# Tuning an antibody against a bacterial toxin

Our target is the toxin component of a bacterial toxin-antitoxin system: MEIHWSDEKNDLLKQKFGFGFERIVIALSEGMLLDDRRHVNIERYAHQRQLVVEIEGYAFIVPYVETERGVFLKTFFPSRKAVRSREQEQTWQ

Our starting binder is an antibody Fv: VH: EVQLLESGGGLVQPGGSLRLSCAASGFTLSDYDMNWVRQAPGKGLEWVSSIDPLDGSTYYADSLKGRFTISRDNSKNTLYLQMNSLRAEDTAVYYCARLQYIAFDIWGQGTLVTVSS VL: QSVLTQPPSASGTPGQRVTISCTGTSSNTGIFNYISWYQQLPGTAPKLLIYGNKRRPSGVPNRFSGSKSGTSASLAISGLRSEDFADYYCGTKDSSSDSYVFGGGTRLEIK

Predicted complex (target, then binder):
């Protein structure tokens, strides 16, 4: 299974956020996936899914599509609604 | 202190209904993917239902669709499971559980539902 | 559908190491199937042991470890103790149906 993206989009994301899809891949390898769901607008994006990924305490929405060779990450943006429980609950490190 | 406390279990006849409640304390229930998981006596764990924190979408095990409804009341920080048309095979301990990092990190102690004539 | 296959039982003696397997199928494995493991002591609610294939929550001893390769995952318990007598379940989210599935459970006996 392989993870792909547009290099042009990745460059734009790096300019905007200071990191690109490579950082998403690192977070996934670290187990920082909060959710993997169908796109909220299924009328327009019926074949798209969304990952919710935690990076440094903040949640990012990562729309993607499945391909025959793996997945294609379309973009990412911060989520105001995806909330990570901080270490204050004392059950996580 | 983070806790989940289920209530509402009991003895009910086949075809009857029950509503289970799960009171959450120490965290805001609507911020998390909340779930019901059940375990029949002497059997394994079976996922029942979930409610998504982002858009409130609900999901159910295939065999249970149409009979059970998950919901929440954010003002009471409480999760519910409405169970209708109950059958003997629904006899189980029902757990409320919080999902985080694709894992159930907090469980209640469970409430027993017995469906018997 | 939801098939995560575990052996129904395992056993070991105090101080030994045991592994418990959890196997899905390629048709039931989503691209991001992160495996979790739960311990259920007799008469108690389940407790999370492992998430994200290999990560331990605070308070879980490092003698519990997890791994995953392809559609197969393992829980390893080293330095077995009598209090490790329990049922152990694997679980994962099935992203194709947005549901959750548990393995059938493995009863670990300490002899």
């Amino acid at each position: 299974m392989e993870i792909h993206w547009s290099d042009e989009k990745n460059d734009l994301l790096k300019q905007k956020f200071g990191f690109g899809f490579e950082r998403i891949v690192i977070a996934l390898s670290e187990g920082m996936l909060l959710d993997d769901r169908r796109h909220v607008n299924i009328e327009r994006y019926a074949h798209q899914r969304q990952l919710v990924v935690e990076i440094e305490g903040y949640a990012f929405i990562v729309p993607y599509v499945e391909t025959e060779r793996g997945v294609f990450l379309k973009t990412f943006f911060p989520s105001r609604k995806a909330v990570r429980s901080r270490e204050q609950e004392q059950t996580w490190q | 202190e983070v806790q989940l406390l289920e209530s509402g279990g009991g003895l009910v006849q086949p075809g009857g209904s029950l509503r289970l409640s799960c009171a959450a304390s120490g965290f805001t229930l609507s911020d998390y993917d909340m779930n019901w998981v059940r375990q029949a006596p002497g059997k394994g764990l079976e996922w029942v239902s979930s409610i998504d924190p982002l858009d409130g979408s609900t999901y159910y095990a295939d065999s249970l669709k149409g009979r059970f409804t998950i919901s929440r009341d954010n003002s009471k920080n409480t999760l519910y499971l409405q169970m209708n048309s109950l059958r003997a095979e629904d006899t189980a301990v029902y757990y409320c559980a919080r999902l985080q990092y694709i894992a159930f990190d907090i469980w209640g102690q469970g409430t027993l539902v017995t469906v018997s004539s | 559908q939801s098939v995560l296959t575990q052996p129904p039982s395992a056993s070991g003696t105090p101080g030994q190491r045991v592994t418990i397997s959890c196997t899905g199928t390629s048709s039931n494995t989503g691209i991001f199937n992160y495996i979790s493991w739960y311990q259920q002591l007799p008469g108690t609610a389940p407790k999370l042991l492992i998430y994200g294939n290999k990560r331990r929550p605070s308070g879980v001893p490092n003698r519990f470890s997890g791994s995953k390769s392809g559609t197969s995952a393992s829980l390893a318990i080293s330095g077995l103790r009598s209090e490790d007598f329990a049922d152990y379940y694997c679980g994962t989210k099935d992203s194709s149906s947005d549901s959750y599935v548990f393995g059938g459970g493995t009863r670990l006996e300490i002899k």

Let's begin with the site. Binder residues are labelled heavy or light, unlabelled residues belong to the target, and numbering runs sequentially along each chain. The target offers a hydrophobic patch around Leu28, Leu33 and Leu34, bordered by charged residues such as Asp35, Arg49 and Glu54. Light CDR1 and heavy CDR3 share this patch, while Trp92 meets the light framework.

All the structures and binding effects we'll discuss are computed, not measured.

## 1. Heavy R98N, Y101F and I102P

From what the model says, combining heavy R98N, Y101F and I102P likely diminishes binding greatly. Heavy Arg98 loses the charge that pairs with Glu89, heavy Tyr101 loses the hydroxyl that bonds to Glu54, and proline may distort the loop where heavy Ile102 meets Leu33 and Asp35. With no reliable pose for the variant, these explanations are inferences. We keep the starting design.

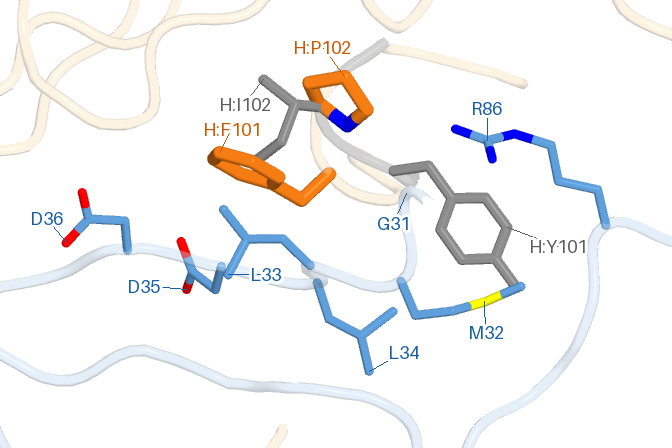
Heavy Y101F and I102P, with old side chains gray, new ones orange, and target residues including Leu33, Leu34 and Asp35 blue. Only one of the repeated predictions is pictured each time, with dashes for its possible hydrogen bonds; some don't hold up in repeat predictions, and the text doesn't count them.

## 2. Heavy Q100E

Heavy Q100E, applied to this binder, is predicted to yield a tighter binder of the target. The glutamine only grazes Arg84, whereas the glutamate forms a salt bridge with Arg80 and rests against Leu34 and Val83. An acid plausibly suits these basic surroundings. The pose also shifts, adding heavy CDR2 contacts with Arg37, Arg38 and Val40, although heavy Tyr32 loses its hydrogen bond to Glu89. This becomes the running best.

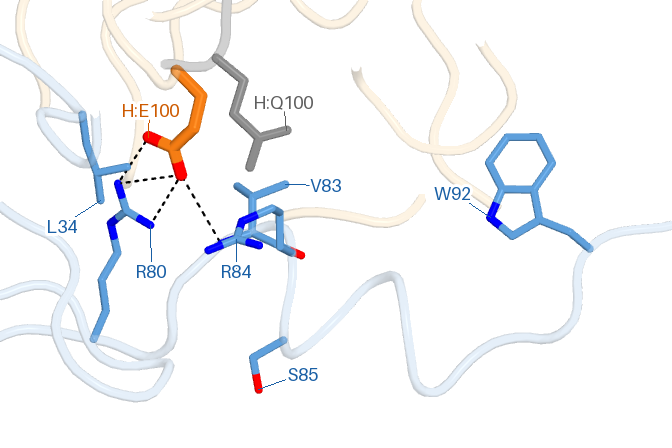
Heavy Q100E with target Leu34, Arg80, Val83 and Arg84.

## 3. Heavy Y101R and D105L, light F32L

In the model, it seems that the variant with heavy Y101R, heavy D105L and light F32L binds more strongly than the running best. Heavy Arg101 turns the tyrosine's hydrogen bond with Glu54 into a salt bridge and reaches Trp92, despite lying near the positive Arg84. Heavy Leu105 replaces an acid close to Glu87 and touches Thr91 and Trp92. The smaller light Leu32 keeps Leu28, Leu51 and Tyr64 but gives up Leu33 and Val71.

As the pose shifts, heavy Glu100 also gains hydrogen bonds to Gln88 and Trp92. Gathering the loop around that tryptophan may be what helps, but we can't credit any one swap. All three go forward.

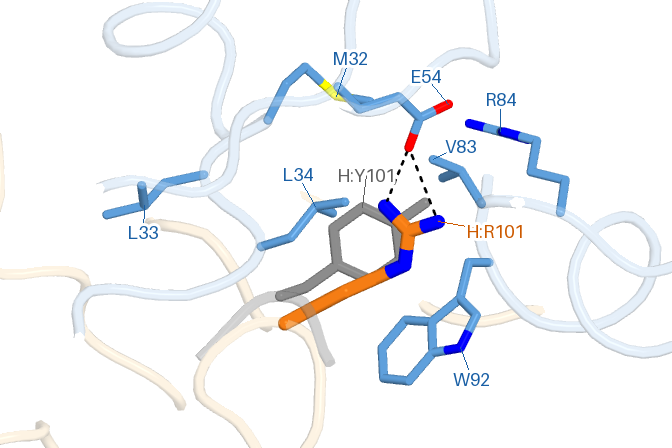
Heavy Y101R with target Leu34, Glu54, Arg84 and Trp92.

## 4. Light N28I and K93R

With light N28I and K93R, affinity is estimated to be higher than that of the running best. Light position 28 has no lasting target contact before or after. Light Arg93 keeps the lysine's hydrogen bond to the Asp36 backbone, stays near Arg49 and loses the salt bridge to Asp35. Nearby, light Ile31 gains Ser29 while light Leu32 loses Tyr64. These contacts don't readily explain the gain. Both swaps are carried forward.

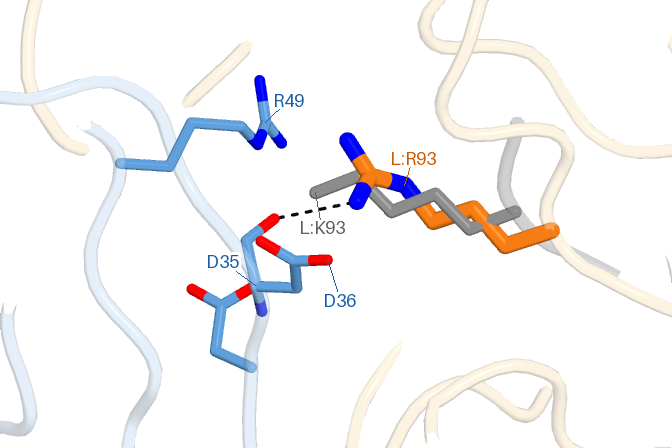
Light K93R with target Asp35, Asp36 and Arg49.

## 5. Heavy E100Y, light L32F

With heavy E100Y and light L32F, predicted engagement of the target wanes sharply. Heavy Glu100 bonds to Gln88 and lies against Trp92, but the tyrosine merely brushes Leu34. Light Phe32 recovers Leu33 and Val71, yet in the shifted pose Trp92 also parts from heavy Arg101, heavy Leu105 and light Leu48. That loss looks like the main cost, and we keep neither swap.

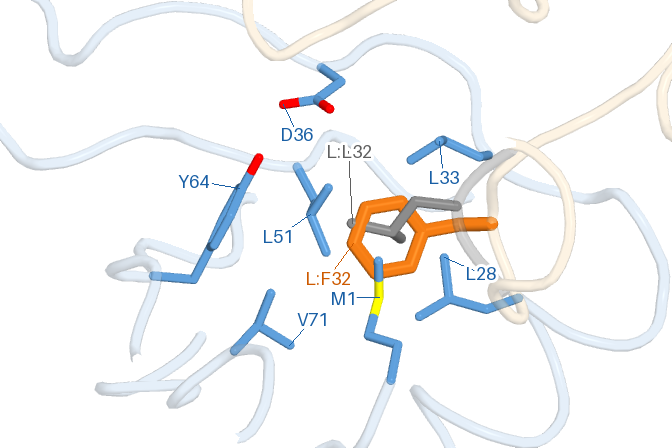
Light L32F with target Leu28, Leu33, Leu51 and Val71.

## 6. Heavy D55S and L105W, light R55K

According to the model, heavy D55S and L105W with light R55K likely diminish binding. Heavy Ser55 loses the aspartate's salt bridge to Arg38. Heavy Trp105, perhaps too bulky, fails to take the leucine's place against Trp92, which also slips from heavy Glu100 and heavy Arg101 as the pose moves. Light Lys55 keeps Gly31 but loses Met32 and the hydrogen bond to the Glu30 backbone. The running best stands.

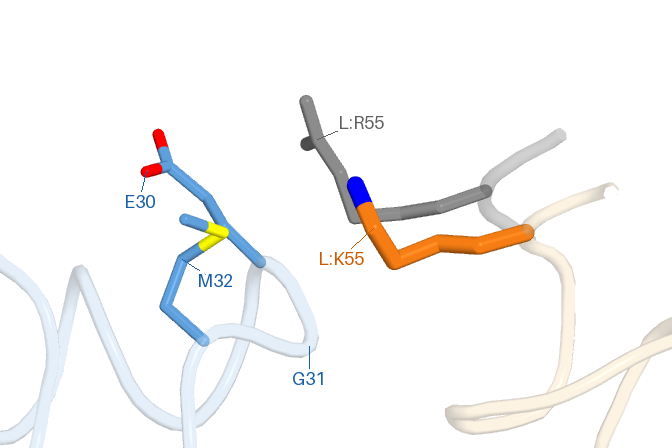
Light R55K with target Glu30, Gly31 and Met32.

## 7. Light R93Q

Light R93Q is expected to yield a much looser binder. The arginine donates a hydrogen bond to the Asp36 backbone, while the shorter, neutral glutamine hardly reaches that residue. Because this swap comes alone, we can infer that reach, positive charge or both matter here, even with Arg49 close by. The arginine stays.

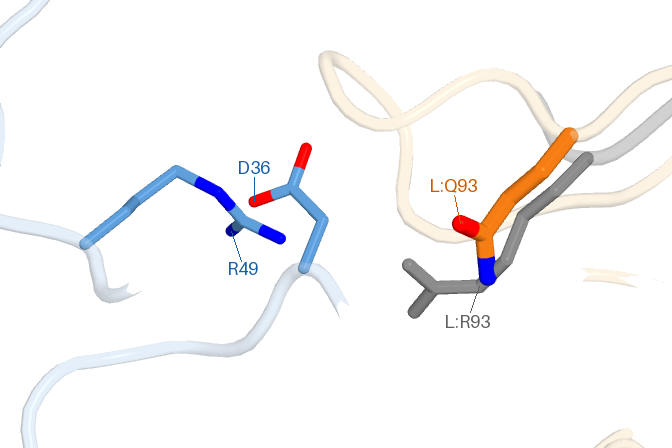
Light R93Q with target Asp36 and Arg49.

## 8. Heavy R101Y, light L32Y and R55L

The variant with heavy R101Y, light L32Y and light R55L seems, as modelled, to bind far less strongly than the running best. Its pose is too uncertain to read, so consider what is removed: heavy Arg101's salt bridge to Glu54 and light Arg55's bond to the Glu30 backbone. A larger, more polar side chain also replaces light Leu32 beside Leu28 and Leu51. Any of these could contribute, and none is kept.

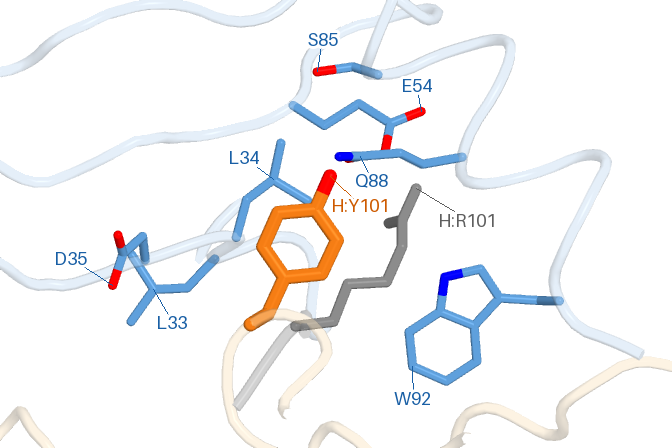
Heavy R101Y laid onto the earlier design's pose, with target Leu34, Glu54 and Trp92.

## 9. Light L32N and Y34W

The light L32N and Y34W variant's affinity is estimated to be far below that of the running best. Light Tyr34 normally hydrogen-bonds to the backbone of Leu28, Met32 and Leu33, and tryptophan lacks its hydroxyl. Asparagine, meanwhile, seems a poor substitute for light Leu32 against Leu28 and Leu51. The model can't place this variant reliably, so that reasoning is tentative. We drop both swaps.

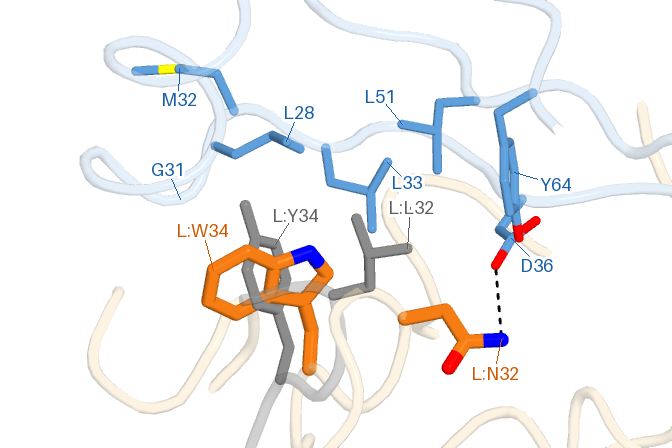
Light Y34W and L32N with target Leu28, Met32, Leu33 and Leu51.

## 10. Heavy D31S and L105P, light Y34R

With heavy D31S, heavy L105P and light Y34R, modelled engagement falls steeply. Heavy position 31 still has no steady partner, and heavy Pro105 still meets Trp92. Light Arg34, however, retains only the Leu28 link among the tyrosine's backbone bonds, and heavy Asp55 and heavy Ser57 release Arg38. The lost bonds may be responsible, though proline could also strain its loop. The running best is unchanged.

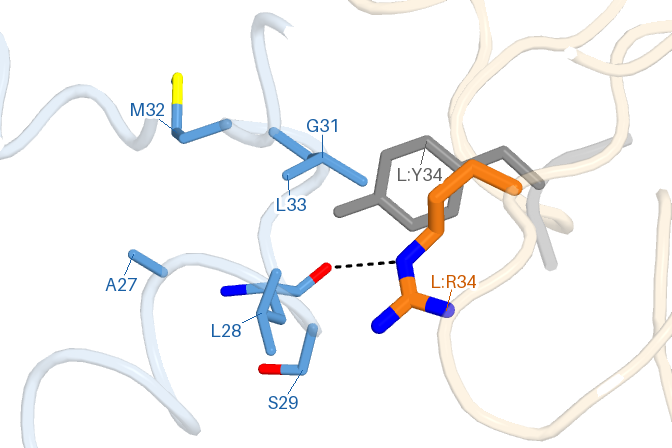
Light Y34R with target Leu28, Gly31, Met32 and Leu33.

## 11. Heavy D31M, Y32G and Y59I

From what the model says, heavy D31M, Y32G and Y59I together likely diminish binding. Heavy Met31 finds no partner, heavy Gly32 gives up a faint touch on Gln88, and heavy Ile59 cannot make the tyrosine's hydrogen bond to Arg38. Glycine may also loosen its loop. Light Arg93 gains a salt bridge to Asp35, apparently too little compensation, so we move on without these swaps.

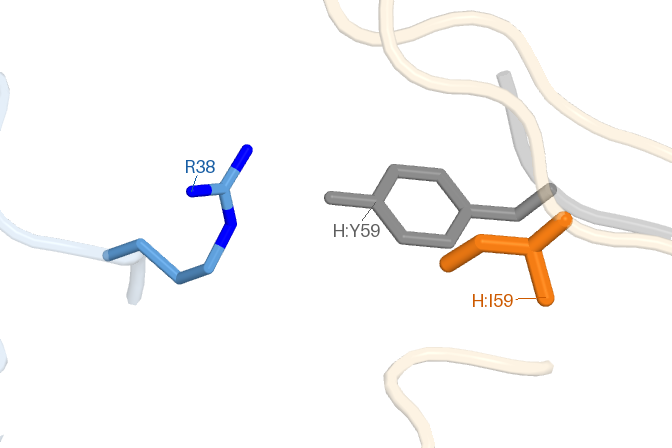
Heavy Y59I with target Arg38.

## 12. Heavy D52N

Heavy D52N yields a binder predicted to be roughly equivalent to the running best. The aspartate only skims Arg38, and the asparagine makes no lasting contact, so this charge appears to contribute little. We keep the aspartate.

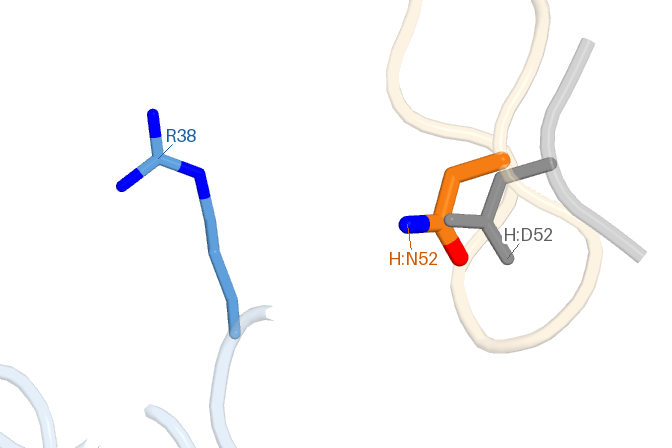
Heavy D52N with target Arg38.

## 13. Heavy D55N

In the prediction, the heavy D55N variant seems to bind about as strongly as the running best. The salt bridge to Arg38 disappears, along with heavy Ser57's hydrogen bond to it, and the asparagine just grazes Ile42. Perhaps water competes well for these partners, leaving the bridge little net value. The swap isn't adopted.

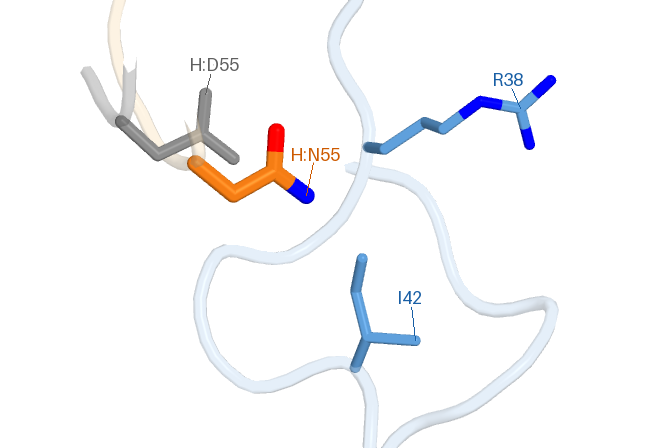
Heavy D55N with target Arg38 and Ile42.

## 14. Heavy D31L

The heavy D31L variant's affinity is estimated to be close to that of the running best. Neither side chain settles against the target, which probably explains the indifference. A salt bridge appears between light Arg93 and Asp35 without evident benefit, and the running best stays.

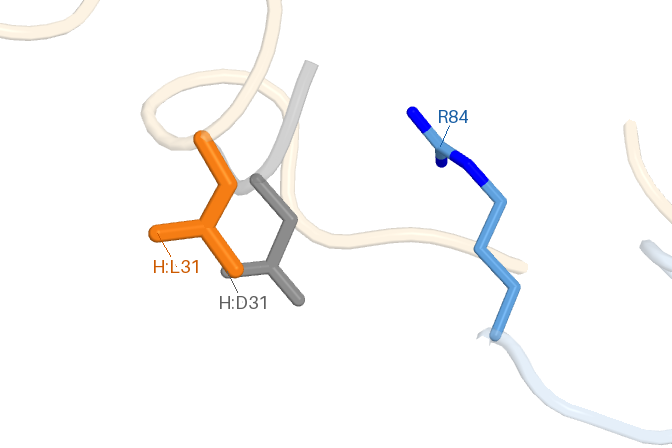
Heavy D31L with target Arg84.

## 15. Heavy E100Q, R101Y and L105D

With heavy E100Q, R101Y and L105D, which restore the starting heavy CDR3, computed engagement wanes greatly. The hydrogen bond to Gln88 goes, the Glu54 salt bridge reverts to a hydrogen bond, and all three positions lose Trp92, as does light Tyr51. The shifted pose offers new salt bridges, including heavy Asp31 to Lys81, but they apparently can't replace the enclosure of Trp92. We decline the reversal.

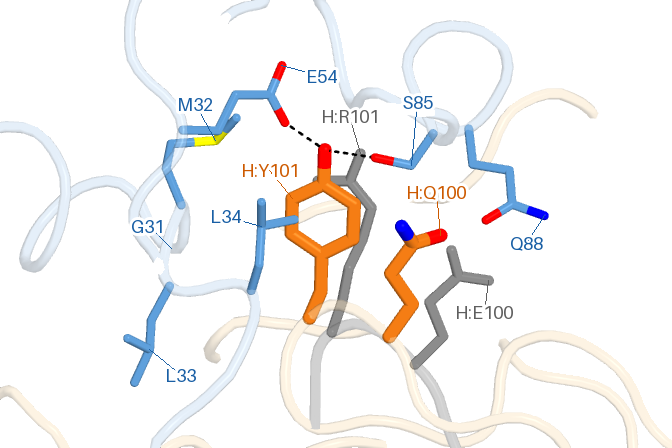
Heavy R101Y and E100Q with target Met32, Leu34, Glu54 and Gln88.

## 16. Heavy L105S

Going by the model, heavy L105S likely has little effect on binding. Serine touches Trp92 just as leucine does, so a sizeable hydrophobic side chain seems unnecessary. If the earlier heavy D105L helped, it may have done so by removing an acid near Glu87. Leucine remains.

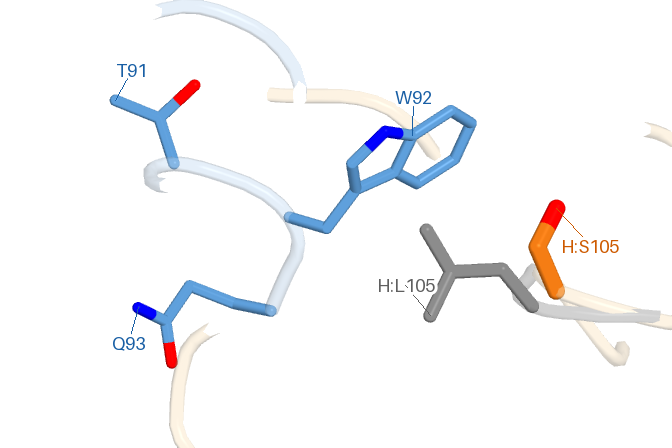
Heavy L105S with target Thr91, Trp92 and Gln93.

## 17. Heavy P53F and I102L

Heavy P53F and I102L are expected to yield a binder on a par with the running best. Heavy Leu102 preserves the isoleucine's contact with Leu33. Heavy Phe53, unlike the proline, reaches Arg37, which also pairs with heavy Asp33 and heavy Asp52. However, heavy Asp33 now approaches Asp35, and repulsion may offset those gains. Neither swap goes forward.

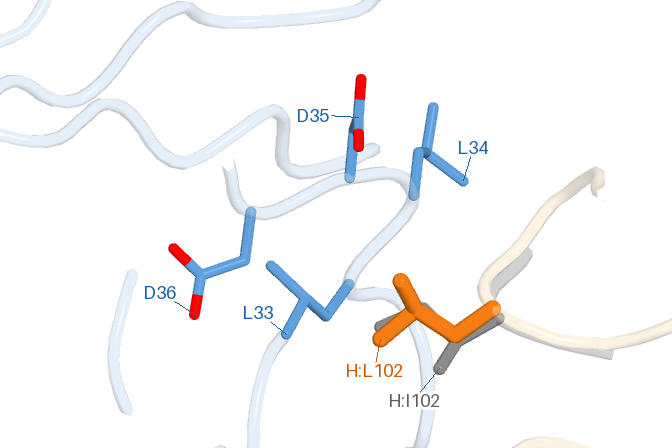
Heavy I102L with target Leu33, Leu34, Asp35 and Asp36.

## 18. Heavy D31I and D55S

As modelled, the heavy D31I and D55S variant seems to bind about as strongly as the running best. Heavy position 31 again has no steady contact. Arg38 loses its salt bridge with heavy Asp55 and its hydrogen bonds with heavy Ser57 and heavy Tyr59. This network therefore looks dispensable, which suggests that variant 11 suffers from something beyond its lost bond to Arg38. We keep the running best.

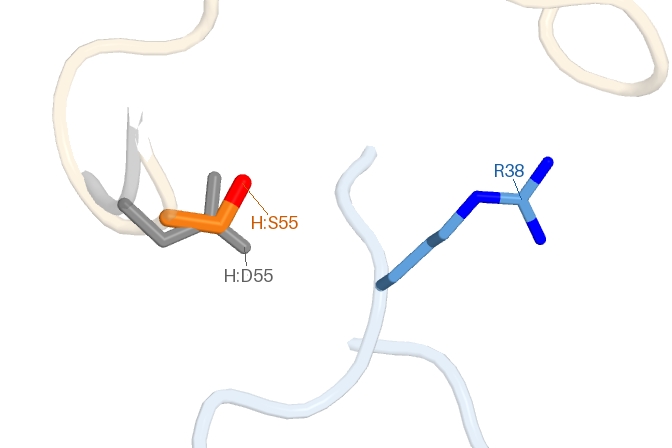
Heavy D55S with target Arg38.

## What this target wants

The best design overall is variant 4, predicted to bind far better than the start. It carries heavy Q100E, Y101R and D105L with light N28I, F32L and K93R.

Here is its sequence: VH: EVQLLESGGGLVQPGGSLRLSCAASGFTLSDYDMNWVRQAPGKGLEWVSSIDPLDGSTYYADSLKGRFTISRDNSKNTLYLQMNSLRAEDTAVYYCARLERIAFLIWGQGTLVTVSS VL: QSVLTQPPSASGTPGQRVTISCTGTSSITGILNYISWYQQLPGTAPKLLIYGNKRRPSGVPNRFSGSKSGTSASLAISGLRSEDFADYYCGTRDSSSDSYVFGGGTRLEIK

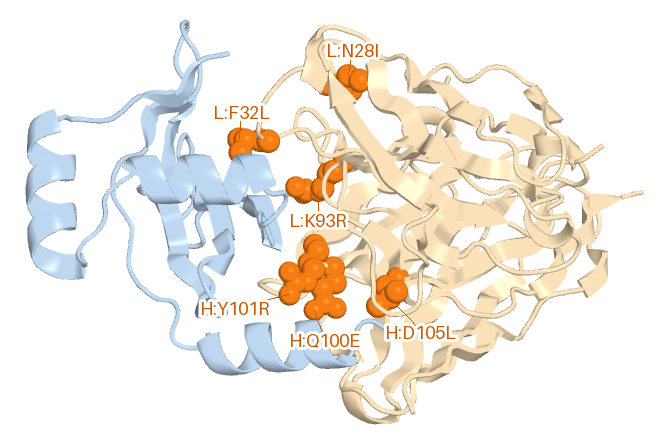
The final complex, with the target pale blue, the binder pale orange and side chains that differ from the start as orange spheres.

So what should we take away? The predictions favor a binder that surrounds Trp92 with heavy CDR3, light Leu48 and light Tyr51. That means glutamate at heavy 100 to reach Gln88, arginine at heavy 101 to pair with Glu54, and a modest, uncharged residue such as leucine or serine at heavy 105.

They also favor aliphatic side chains at heavy 102 and light 32 over the hydrophobic patch, and hydrogen-bond donors for the target's backbone: tyrosine at light 34 and arginine at light 55 and 93. Single swaps support the preferences at heavy 100 and light 93, while the others rest largely on combinations.

Heavy positions 31, 52 and 55 tolerate the single swaps tried, and extra bonds to Arg37 or Arg38 appear to buy little. Above all, the predictions favor avoiding swaps that uncover Trp92 or give up the light chain's hydrogen bonds to the target's backbone.